# Fitting an antibody Fv to a basic surface of CopZ

The site on the actinomycete copper chaperone CopZ poses a problem in mixed chemistry. Lysines and an arginine project from two helices and their adjoining loops, among small hydrophobic residues and exposed backbone. A binder has to accommodate those positive charges while covering the nonpolar surface between them.

The target sequence: MAVKNVIHSVLRAEGFSCPSCVSKIEKQVGRLKGVGSVEVHFASSRIEVDHDPEVSSVEDIVAAVAKAGYKARPSAF

The starting Fv: VH: EVKLEESGGGLVQPGGSMKLSCATSGFDFSDIFMDWVRQSPEKGLEWVAEIWTKSKNYATYYAESVKGRFTISRDDSKRRVYLQMNTLRAEDTGIYYCTGDESGGFLPLYWGQGTLVTVSA VL: DVVMTQTPLSLPVSLGNQASISCRSSQSLENVYGITYLHWYLQKPGQSPKLLIYKASNRASGVPDRFSGSGSGTDFTLKISRVEAEDLGVYFCSQDFDDPVTFGSGTKLEIK

Predicted complex (target, then binder):
Amino acid sequence: MAVKNVIHSVLRAEGFSCPSCVSKIEKQVGRLKGVGSVEVHFASSRIEVDHDPEVSSVEDIVAAVAKAGYKARPSAF
Amino acid sequence: EVKLEESGGGLVQPGGSMKLSCATSGFDFSDIFMDWVRQSPEKGLEWVAEIWTKSKNYATYYAESVKGRFTISRDDSKRRVYLQMNTLRAEDTGIYYCTGDESGGFLPLYWGQGTLVTVSA
Amino acid sequence: DVVMTQTPLSLPVSLGNQASISCRSSQSLENVYGITYLHWYLQKPGQSPKLLIYKASNRASGVPDRFSGSGSGTDFTLKISRVEAEDLGVYFCSQDFDDPVTFGSGTKLEIK
């Protein structure tokens, strides 16, 4: 029910082409079952996600970002 | 066995209101996004509204054609979804289906049999 | 909104013959990794739509292998290799790549 084993992941996209992608990415990532929060930083192309990786993995997040039109990769920070 | 059963449709005059209900069983309702889709001869299949789960703060989304007039809601304890329809127009006439989706996108695997809404003077 | 155009609107076919239904979208339904968000539904007479094919080419559970989907980008095809009486109804394509979800106008498969 509640997200219990929350970790914080950072991903970097290849560069956002317009501000409207922020809301599209936030919706696509936000509908993943294991995601508690998502924050997209337009200027730095950074996506921060609080999630339970056993429910929604980093790979699931990458796929959700891809549906919004962007390739993203995990980042240490 | 998954079941979805819509009710509450009927004849209503333009400008009137109606509330549709969808009873569900056979799946974990608390984990499923629920949608309404309508079907008419003029427009075919048309997505209407979606409501997310409790863990997503019951976020709601609406087609532009119904925004401000329709309200989707859910009652997890009763495993029901509702569609409150206000200020009805003739173009709202159609068969209304409730749908359920496990895919993380809009790919409704579960459809009810539909309830007919007729908006006519 | 993404416009989904189906052809033909009516497809008479003899039992046992192949049927082919086309769907064209007004924009690409393919993500940056090549995954396609195009789906097919069948609505049998008096019933609600049921999923047949998801992501262009994957059969839903319980769908016979005589149904196959293909295509990419903006052009998609559903084929039924040997039409049976239970296959009659209206076939719809749909997309959930770009909001809002939209559907094709349908192709009615009927016996000639």
């Amino acid at each position: 029910m509640a997200v219990k084993n929350v970790i914080h992941s950072v991903l970097r996209a290849e560069g956002f082409s317009c501000p409207s992608c922020v809301s599209k990415i936030e919706k696509q990532v936000g509908r993943l079952k294991g995601v508690g929060s998502v924050e997209v930083h337009f200027a730095s192309s950074r996506i921060e996600v609080d999630h339970d990786p056993e429910v929604s993995s980093v790979e699931d997040i990458v796929a959700a970002v891809a549906k919004a039109g962007y390739k993203a990769r995990p980042s240490a920070f | 066995e998954v079941k979805l059963e819509e009710s509450g449709g009927g004849l209503v005059q333009p400008g009137g209101s109606m509330k549709l209900s969808c009873a569900t069983s056979g799946f974990d309702f608390s984990d499923i996004f629920m949608d309404w889709v309508r079907q008419s001869p003029e427009k075919g299949l048309e997505w209407v509204a979606e409501i997310w789960t409790k863990s997503k703060n019951y976020a709601t989304y609406y087609a532009e054609s119904v925004k401000g007039r329709f309200t989707i809601s859910r009652d997890d304890s009763k495993r029901r979804v509702y569609l409150q329809m206000n200020t009805l127009r003739a173009e709202d006439t159609g068969i209304y289906y409730c749908t359920g989706d496990e895919s993380g996108g809009f790919l409704p695997l579960y459809w009810g049999q539909g309830t007919l809404v007729t908006v006519s003077a | 909104d993404v416009v989904m155009t189906q052809t033909p609107l009516s497809l008479p076919v003899s039992l046992g013959n192949q049927a082919s239904i086309s769907c064209r979208s007004s924009q690409s339904l393919e993500n940056v990794y090549g995954i396609t968000y195009l789906h097919w539904y069948l609505q049998k007479p008096g019933q609600s739509p049921k999923l047949l094919i998801y992501k262009a080419s994957n059969r839903a559970s319980g769908v016979p292998d005589r149904f196959s989907g293909s295509g990419s980008g903006t052009d998609f095809t559903l084929k039924i290799s040997r039409v049976e009486a239970e296959d009659l109804g209206v076939y719809f394509c749909s997309q959930d790549f770009d909001d809002p979800v939209t559907f094709g106008s349908g192709t009615k498969l009927e016996i000639k």

All structures here are computer models, and the effects on binding are predictions from scoring their interfaces, not measurements. Numbering runs sequentially along each chain. Each design is compared with its parent, the best design up to that point.

At the start, heavy-chain F33, E50, W52, K56 and G104 surround target R31, while heavy-chain D31 pairs with target K33. Light-chain CDR-L1 lies over the target helix carrying V62, A66 and K67, and light-chain D96, D98 and D99 form salt bridges with target K67, K24 and K27, respectively.

1. Heavy-chain G104I and F106L, with light-chain Y37D and D99G, sharply decrease predicted affinity. The model cannot place this variant reliably, so only the parent's contacts offer clues. Glycine cannot maintain the light-chain D99 salt bridge to target K27, and aspartate lacks the ring that light-chain Y37 lays against target K67.

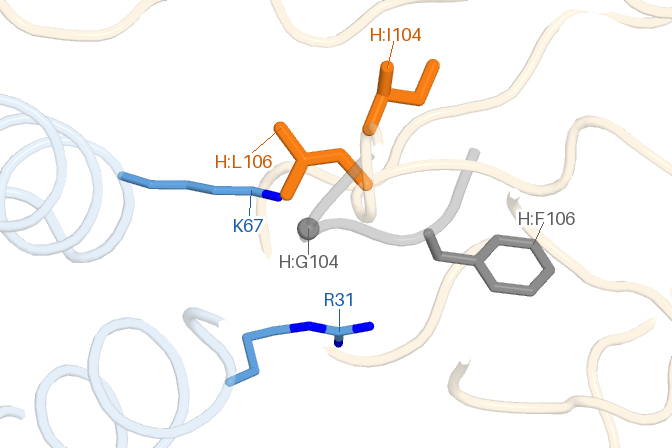
Heavy-chain F106L and G104I, overlaid on the parent's pose near target R31 and K67, with old side chains gray, new ones orange and target residues blue. Each close-up shows one of several predicted models, with close polar atoms joined by dashes; the text follows the consensus of the predictions, so the two can differ.

2. Heavy-chain D31P with light-chain Y33H and D96E is predicted to destabilize the complex. The pose is again uncertain. Proline removes the charge that paired with target K33, and histidine is a smaller, more polar cover for target V62 and A66; either could contribute.

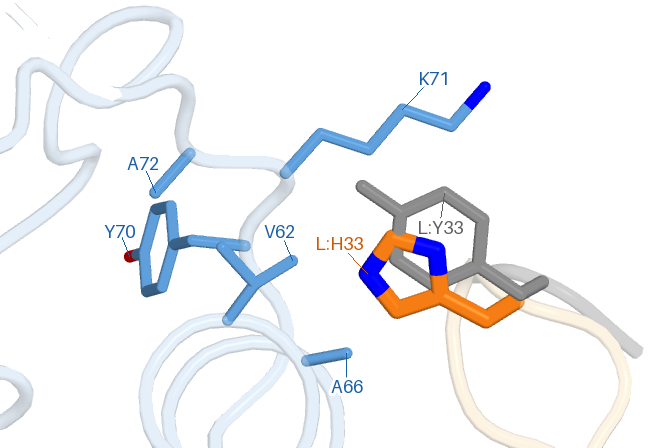
Light-chain Y33H, overlaid on the parent's pose beside target V62, A66, Y70, K71 and A72.

3. With heavy-chain D31Q and W52H, predicted affinity decreases. The glutamine keeps only a hydrogen bond from its backbone to target K33. Where tryptophan spanned target K27, G30 and R31, histidine merely grazes R31. Heavy-chain Y61 also leaves target K27, and light-chain D96 and D98 lose their salt bridges, suggesting that the disturbance spreads across the interface.

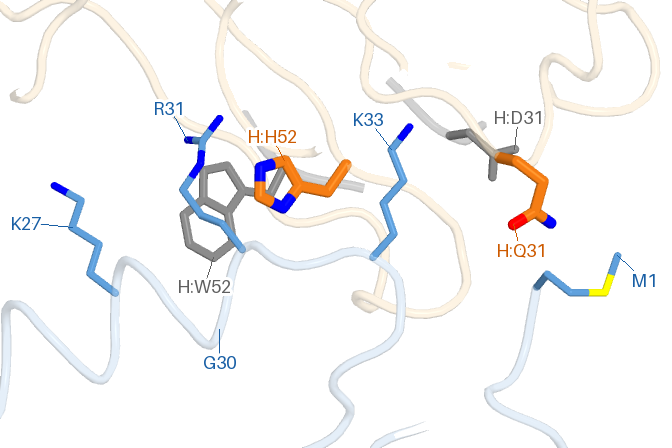
Heavy-chain D31Q and W52H with target M1, K27, G30, R31 and K33.

4. Heavy-chain F33S and S55G, together with light-chain D98Y and D99G, are predicted to destabilize the complex severely. No dependable pose emerges. The substitutions remove the carboxylates facing target K24 and K27 as well as a ring beside target R31, a plausible cause of so large a loss.

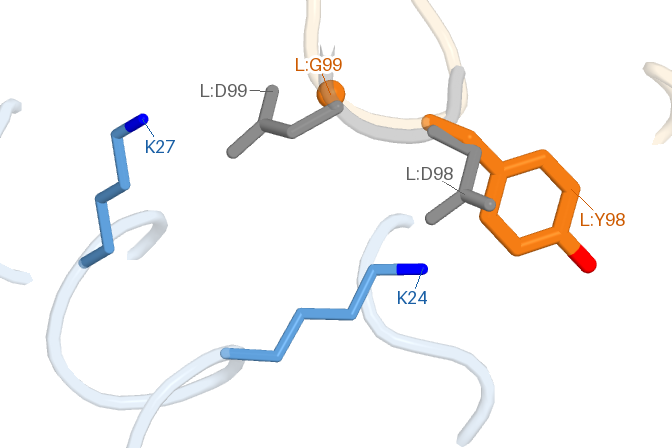
Light-chain D99G and D98Y, superposed on the parent's pose near target K24 and K27.

5. Predicted affinity falls steeply with heavy-chain E50L and light-chain Y37L, F97K and D99Y. The binding geometry is unresolved, but electrostatics suggests an explanation: target R31 and K27 lose their acidic partners, and a new lysine occupies a position that rested against target K67.

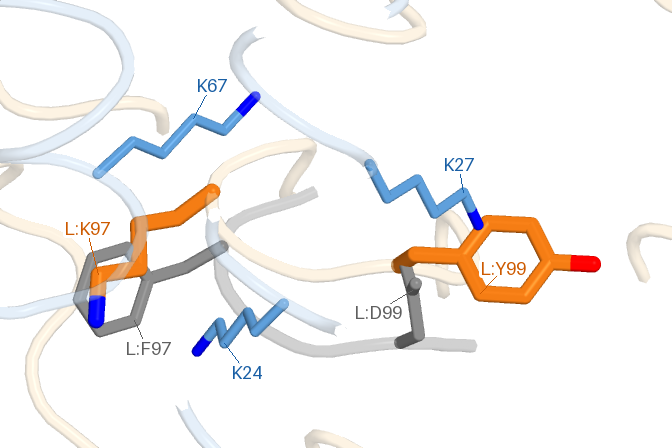
Light-chain D99Y and F97K, overlaid on the parent's pose with target K24, K27 and K67.

6. Combining heavy-chain F33V and G104V with light-chain Y37F greatly decreases predicted affinity. No charge changes here, yet the model finds no convincing pose. Valine offers target R31 less surface than heavy-chain F33 did, and a β-branched residue at heavy-chain 104 may strain the backbone that hydrogen-bonded to that arginine.

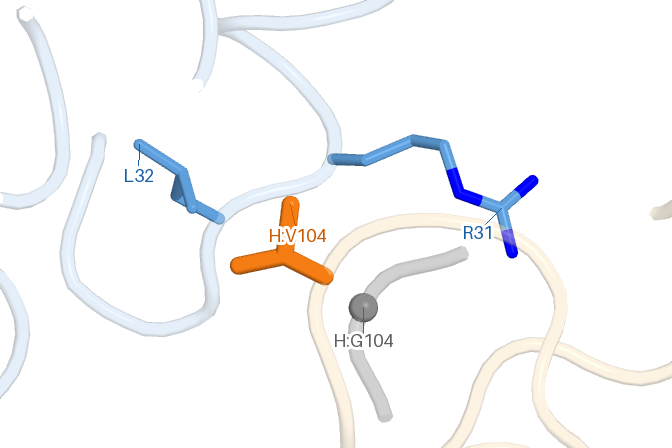
Heavy-chain G104V beside target R31 and L32.

7. Light-chain V32I, Y33F, D96E and F97L leave predicted affinity essentially unchanged. Isoleucine and phenylalanine still cover target A66, and glutamate preserves the salt bridge to target K67. Several contacts fade, including those of light-chain 32 with target G69 and light-chain 33 with target K71, so this region seems tolerant of conservative changes. The starting Fv remains the parent.

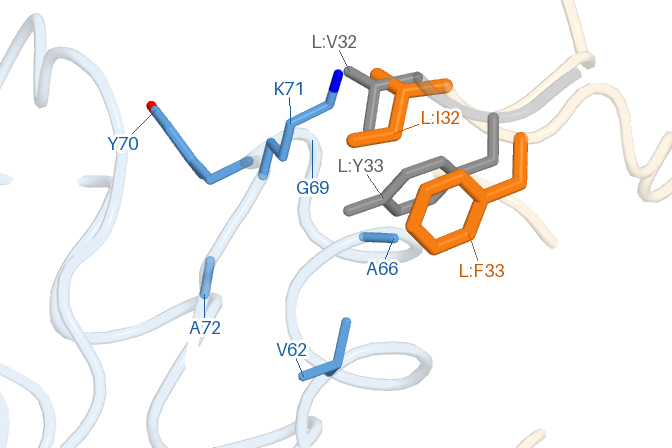
Light-chain V32I and Y33F with target V62, A66, G69, Y70, K71 and A72.

8. Heavy-chain G104Y with light-chain N31S and F97L increases predicted affinity. Glycine offered a backbone hydrogen bond to target R31; tyrosine instead lies against target L32 and K33, although heavy-chain D31 loses its packing against that lysine. In the light chain, serine only brushes the helix, and leucine preserves the contact with target K67. The newly covered loop surface is the likeliest source of the gain, though it is not isolated. All three substitutions carry forward.

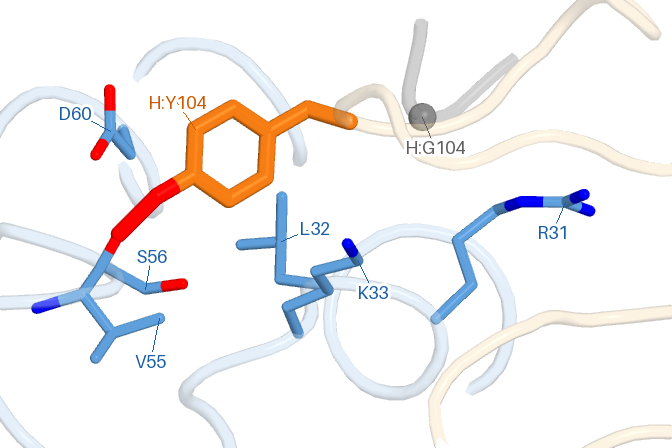
Heavy-chain G104Y with target R31, L32, K33, V55, S56 and D60.

9. Heavy-chain Y104E, with light-chain Y33A, D96E and L97Y, is predicted to destabilize the complex. Glutamate still meets target L32 but loses K33, forming no salt bridge despite its charge. Alanine gives up target V62 and K71 and scarcely reaches A66. Since light-chain 96 and 97 both stay in contact with target K67, the lost packing is the more likely cause.

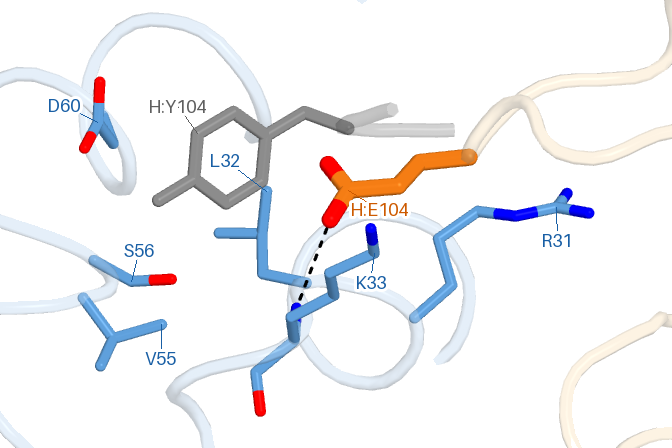
Heavy-chain Y104E with target R31, L32, K33, V55, S56 and D60.

10. Predicted affinity increases with heavy-chain S55E and light-chain Y33L. Serine had no lasting contact, whereas the longer glutamate hydrogen-bonds to the backbone of target G34. Leucine relinquishes target K71 but still covers V62 and A66, a nonpolar patch well suited to an aliphatic side chain. Either substitution may be responsible, and this design becomes the parent.

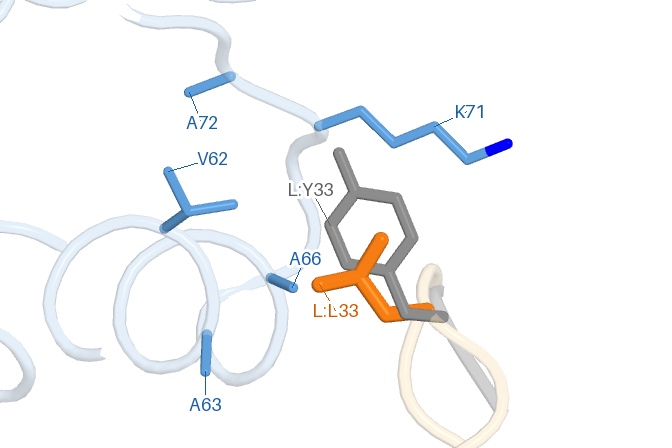
Light-chain Y33L against target V62, A63, A66, K71 and A72.

11. Heavy-chain E50K and K56Q with light-chain S31M are predicted to destabilize the complex markedly. Without a trustworthy pose, the explanation rests on the parent. E50K turns the partner of target R31 into a like charge. Heavy-chain K56 hydrogen-bonds to the backbone of target G30, L32 and V35, capping the helix end in a way that neutral glutamine probably cannot match.

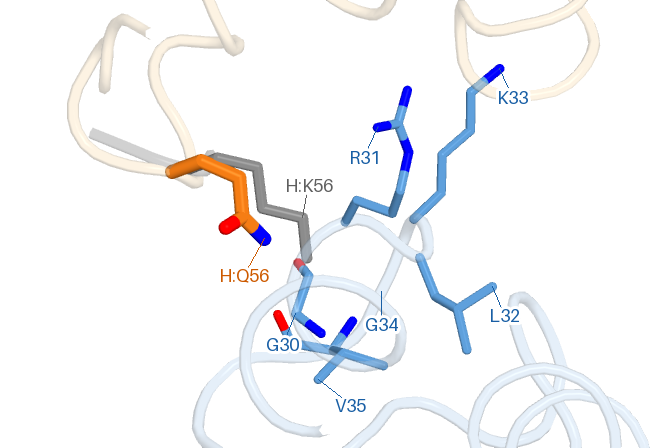
Heavy-chain K56Q, laid onto the parent's pose beside target G30, R31, L32, K33, G34 and V35.

12. Heavy-chain F33W and Y104G, plus light-chain L33V, decrease predicted affinity. Tryptophan lies against target R31 much as phenylalanine did. Glycine recovers its backbone hydrogen bond to that arginine but abandons target L32, while valine reaches target A66 and no longer V62. Both shortened side chains uncover hydrophobic surface, which probably accounts for the loss.

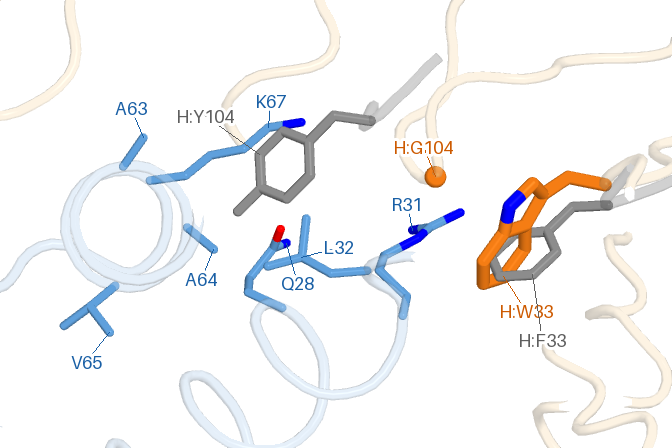
Heavy-chain Y104G and F33W with target Q28, R31, L32, A63, A64, V65 and K67.

13. A large decrease in predicted affinity follows heavy-chain W52D with light-chain L97E and D99Q. The model settles on no clear pose. Adding acids to face a basic target is evidently not enough: these replace side chains that packed against target K27, G30, R31 and K67, while glutamine removes an established salt bridge to K27.

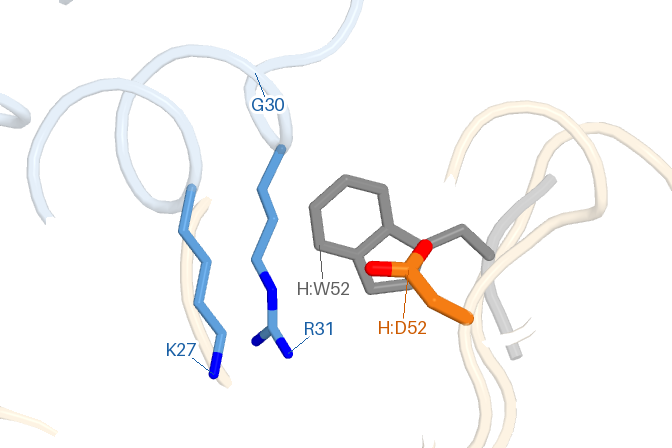
Heavy-chain W52D near target K27, G30 and R31.

14. Heavy-chain E50D and W52Y with light-chain D96W are predicted to destabilize the complex. Aspartate, a methylene shorter than glutamate, no longer holds target R31. Tyrosine contacts and hydrogen-bonds to that arginine but leaves target K27 and G30 uncovered. Light-chain W96 keeps the backbone hydrogen bond to target K67 without the salt bridge. Reach and ring size seem to matter even when the chemistry is similar.

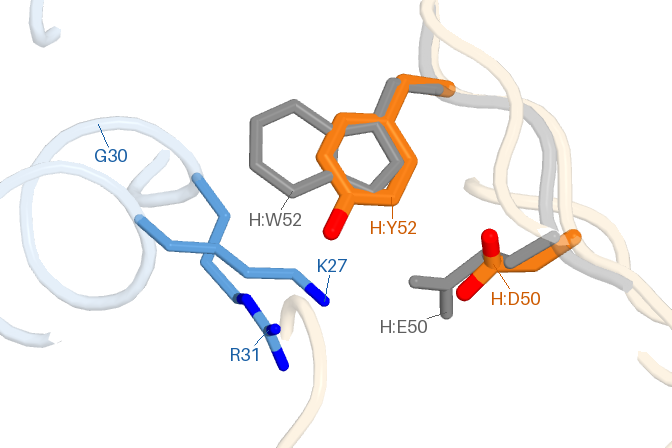
Heavy-chain W52Y and E50D with target K27, G30 and R31.

15. Heavy-chain D101Q, G105S, F106G and P108L are predicted to stabilize the complex. Glutamine hydrogen-bonds to target R31, where aspartate made no sustained contact. The new serine and glycine only skim the target, and the leucine stays clear, so any contribution from them may come through the shape of CDR-H3. In this model heavy-chain Y104 combines a backbone hydrogen bond to target R31 with packing against L32 and K33. All four substitutions pass into the parent.

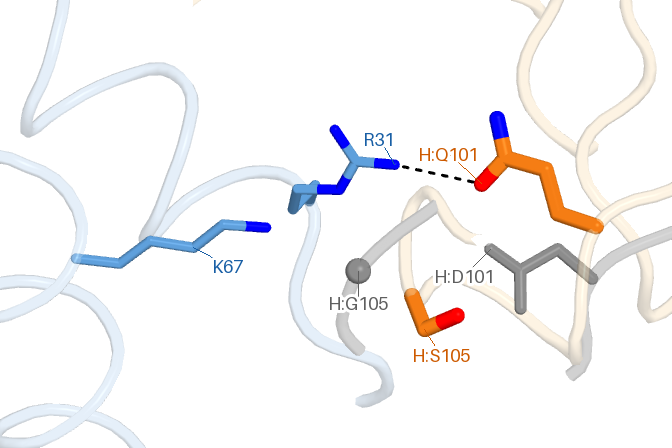
Heavy-chain G105S and D101Q with target R31 and K67.

16. With heavy-chain E50K and Y104S, predicted affinity drops sharply. The variant cannot be positioned with confidence. As in design 11, a positive charge replaces the carboxylate paired with target R31, and serine is too small to reproduce the tyrosine's coverage of target L32 and K33.

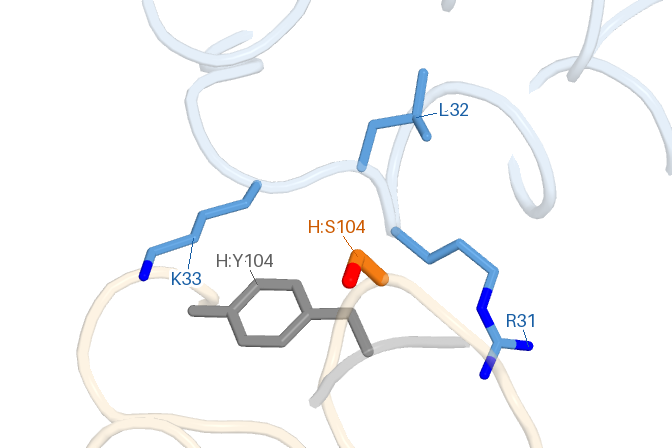
Heavy-chain Y104S, superposed on the parent's pose near target R31, L32 and K33.

17. Light-chain D96V and D99T are predicted to destabilize the complex strongly, and the pose is uncertain. In this parent, light-chain D96 contacts target K67 through its backbone, which valine could in principle still do. That points toward the missing salt bridge between light-chain D99 and target K27, although reduced negative charge or a distorted CDR-L3 could also contribute.

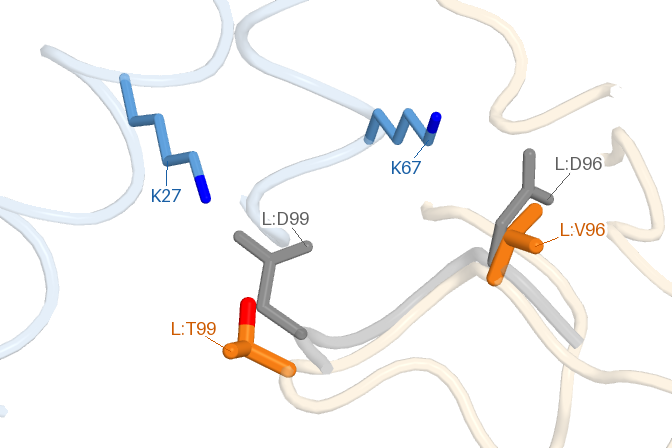
Light-chain D96V and D99T, overlaid on the parent's pose with target K27 and K67.

18. Heavy-chain F33L and G106M with light-chain L33I and Y37H decrease predicted affinity substantially. The heavy-chain leucine hardly reaches target R31, and although methionine now lies against that arginine, heavy-chain Y104 loses its hydrogen bond to it and its contact with target K33. Isoleucine trades target V62 for A63, and histidine stays on target K67. Heavy-chain D31 and K56 gain some packing, so the contacts only partly explain a loss this large.

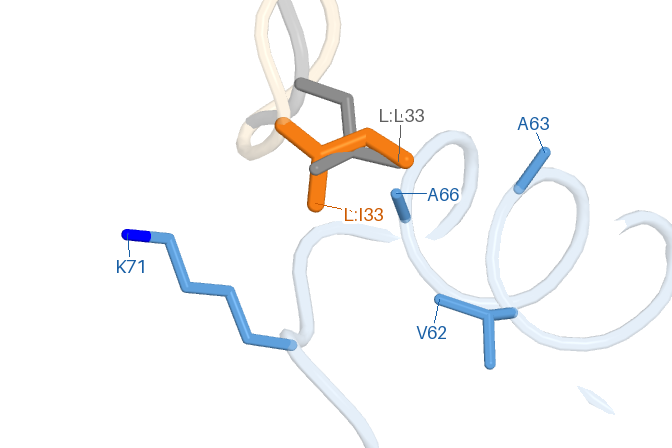
Light-chain L33I with target V62, A63, A66 and K71.

Design 15 is the best overall, with a confidently modelled interface and a predicted affinity far above that of the starting Fv. It carries heavy-chain S55E, D101Q, G104Y, G105S, F106G and P108L, and light-chain N31S, Y33L and F97L.

Its sequence: VH: EVKLEESGGGLVQPGGSMKLSCATSGFDFSDIFMDWVRQSPEKGLEWVAEIWTKEKNYATYYAESVKGRFTISRDDSKRRVYLQMNTLRAEDTGIYYCTGQESYSGLLLYWGQGTLVTVSA VL: DVVMTQTPLSLPVSLGNQASISCRSSQSLESVLGITYLHWYLQKPGQSPKLLIYKASNRASGVPDRFSGSGSGTDFTLKISRVEAEDLGVYFCSQDLDDPVTFGSGTKLEIK

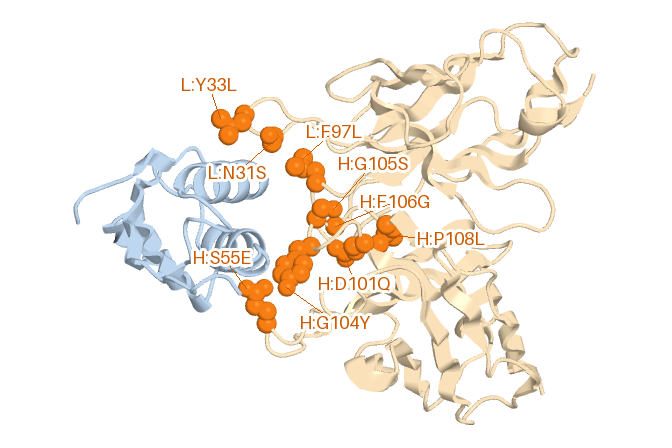
The whole final complex, with the target pale blue, the binder pale orange and side chains that differ from the start as orange spheres.

Substitutions always came in groups, so the preferences at single positions are inferences. Above all, the predictions favor enclosing target R31, with a full-length glutamate at heavy-chain 50, aromatic surfaces from heavy-chain F33 and W52, and a hydrogen bond from heavy-chain Q101. Along the adjoining target loop, they favor heavy-chain K56 and E55 as backbone partners, heavy-chain Y104 over L32 and K33, and heavy-chain D31 paired with K33.

In the light chain, the models favor aspartates at 98 and 99 facing target K24 and K27; every design that replaces D99 suffers a large predicted loss. Target K67 is best flanked by light-chain Y37 and L97, with a hydrogen bond from the backbone of light-chain D96. The nonpolar patch at target V62 and A66 suits light-chain V32 together with a hydrophobic residue at 33, such as leucine, that reaches both.

The predictions argue against placing positive charge opposite target R31 or K67, shrinking the aromatic side chains around R31, and exchanging a packing residue for an acid simply because the target is basic.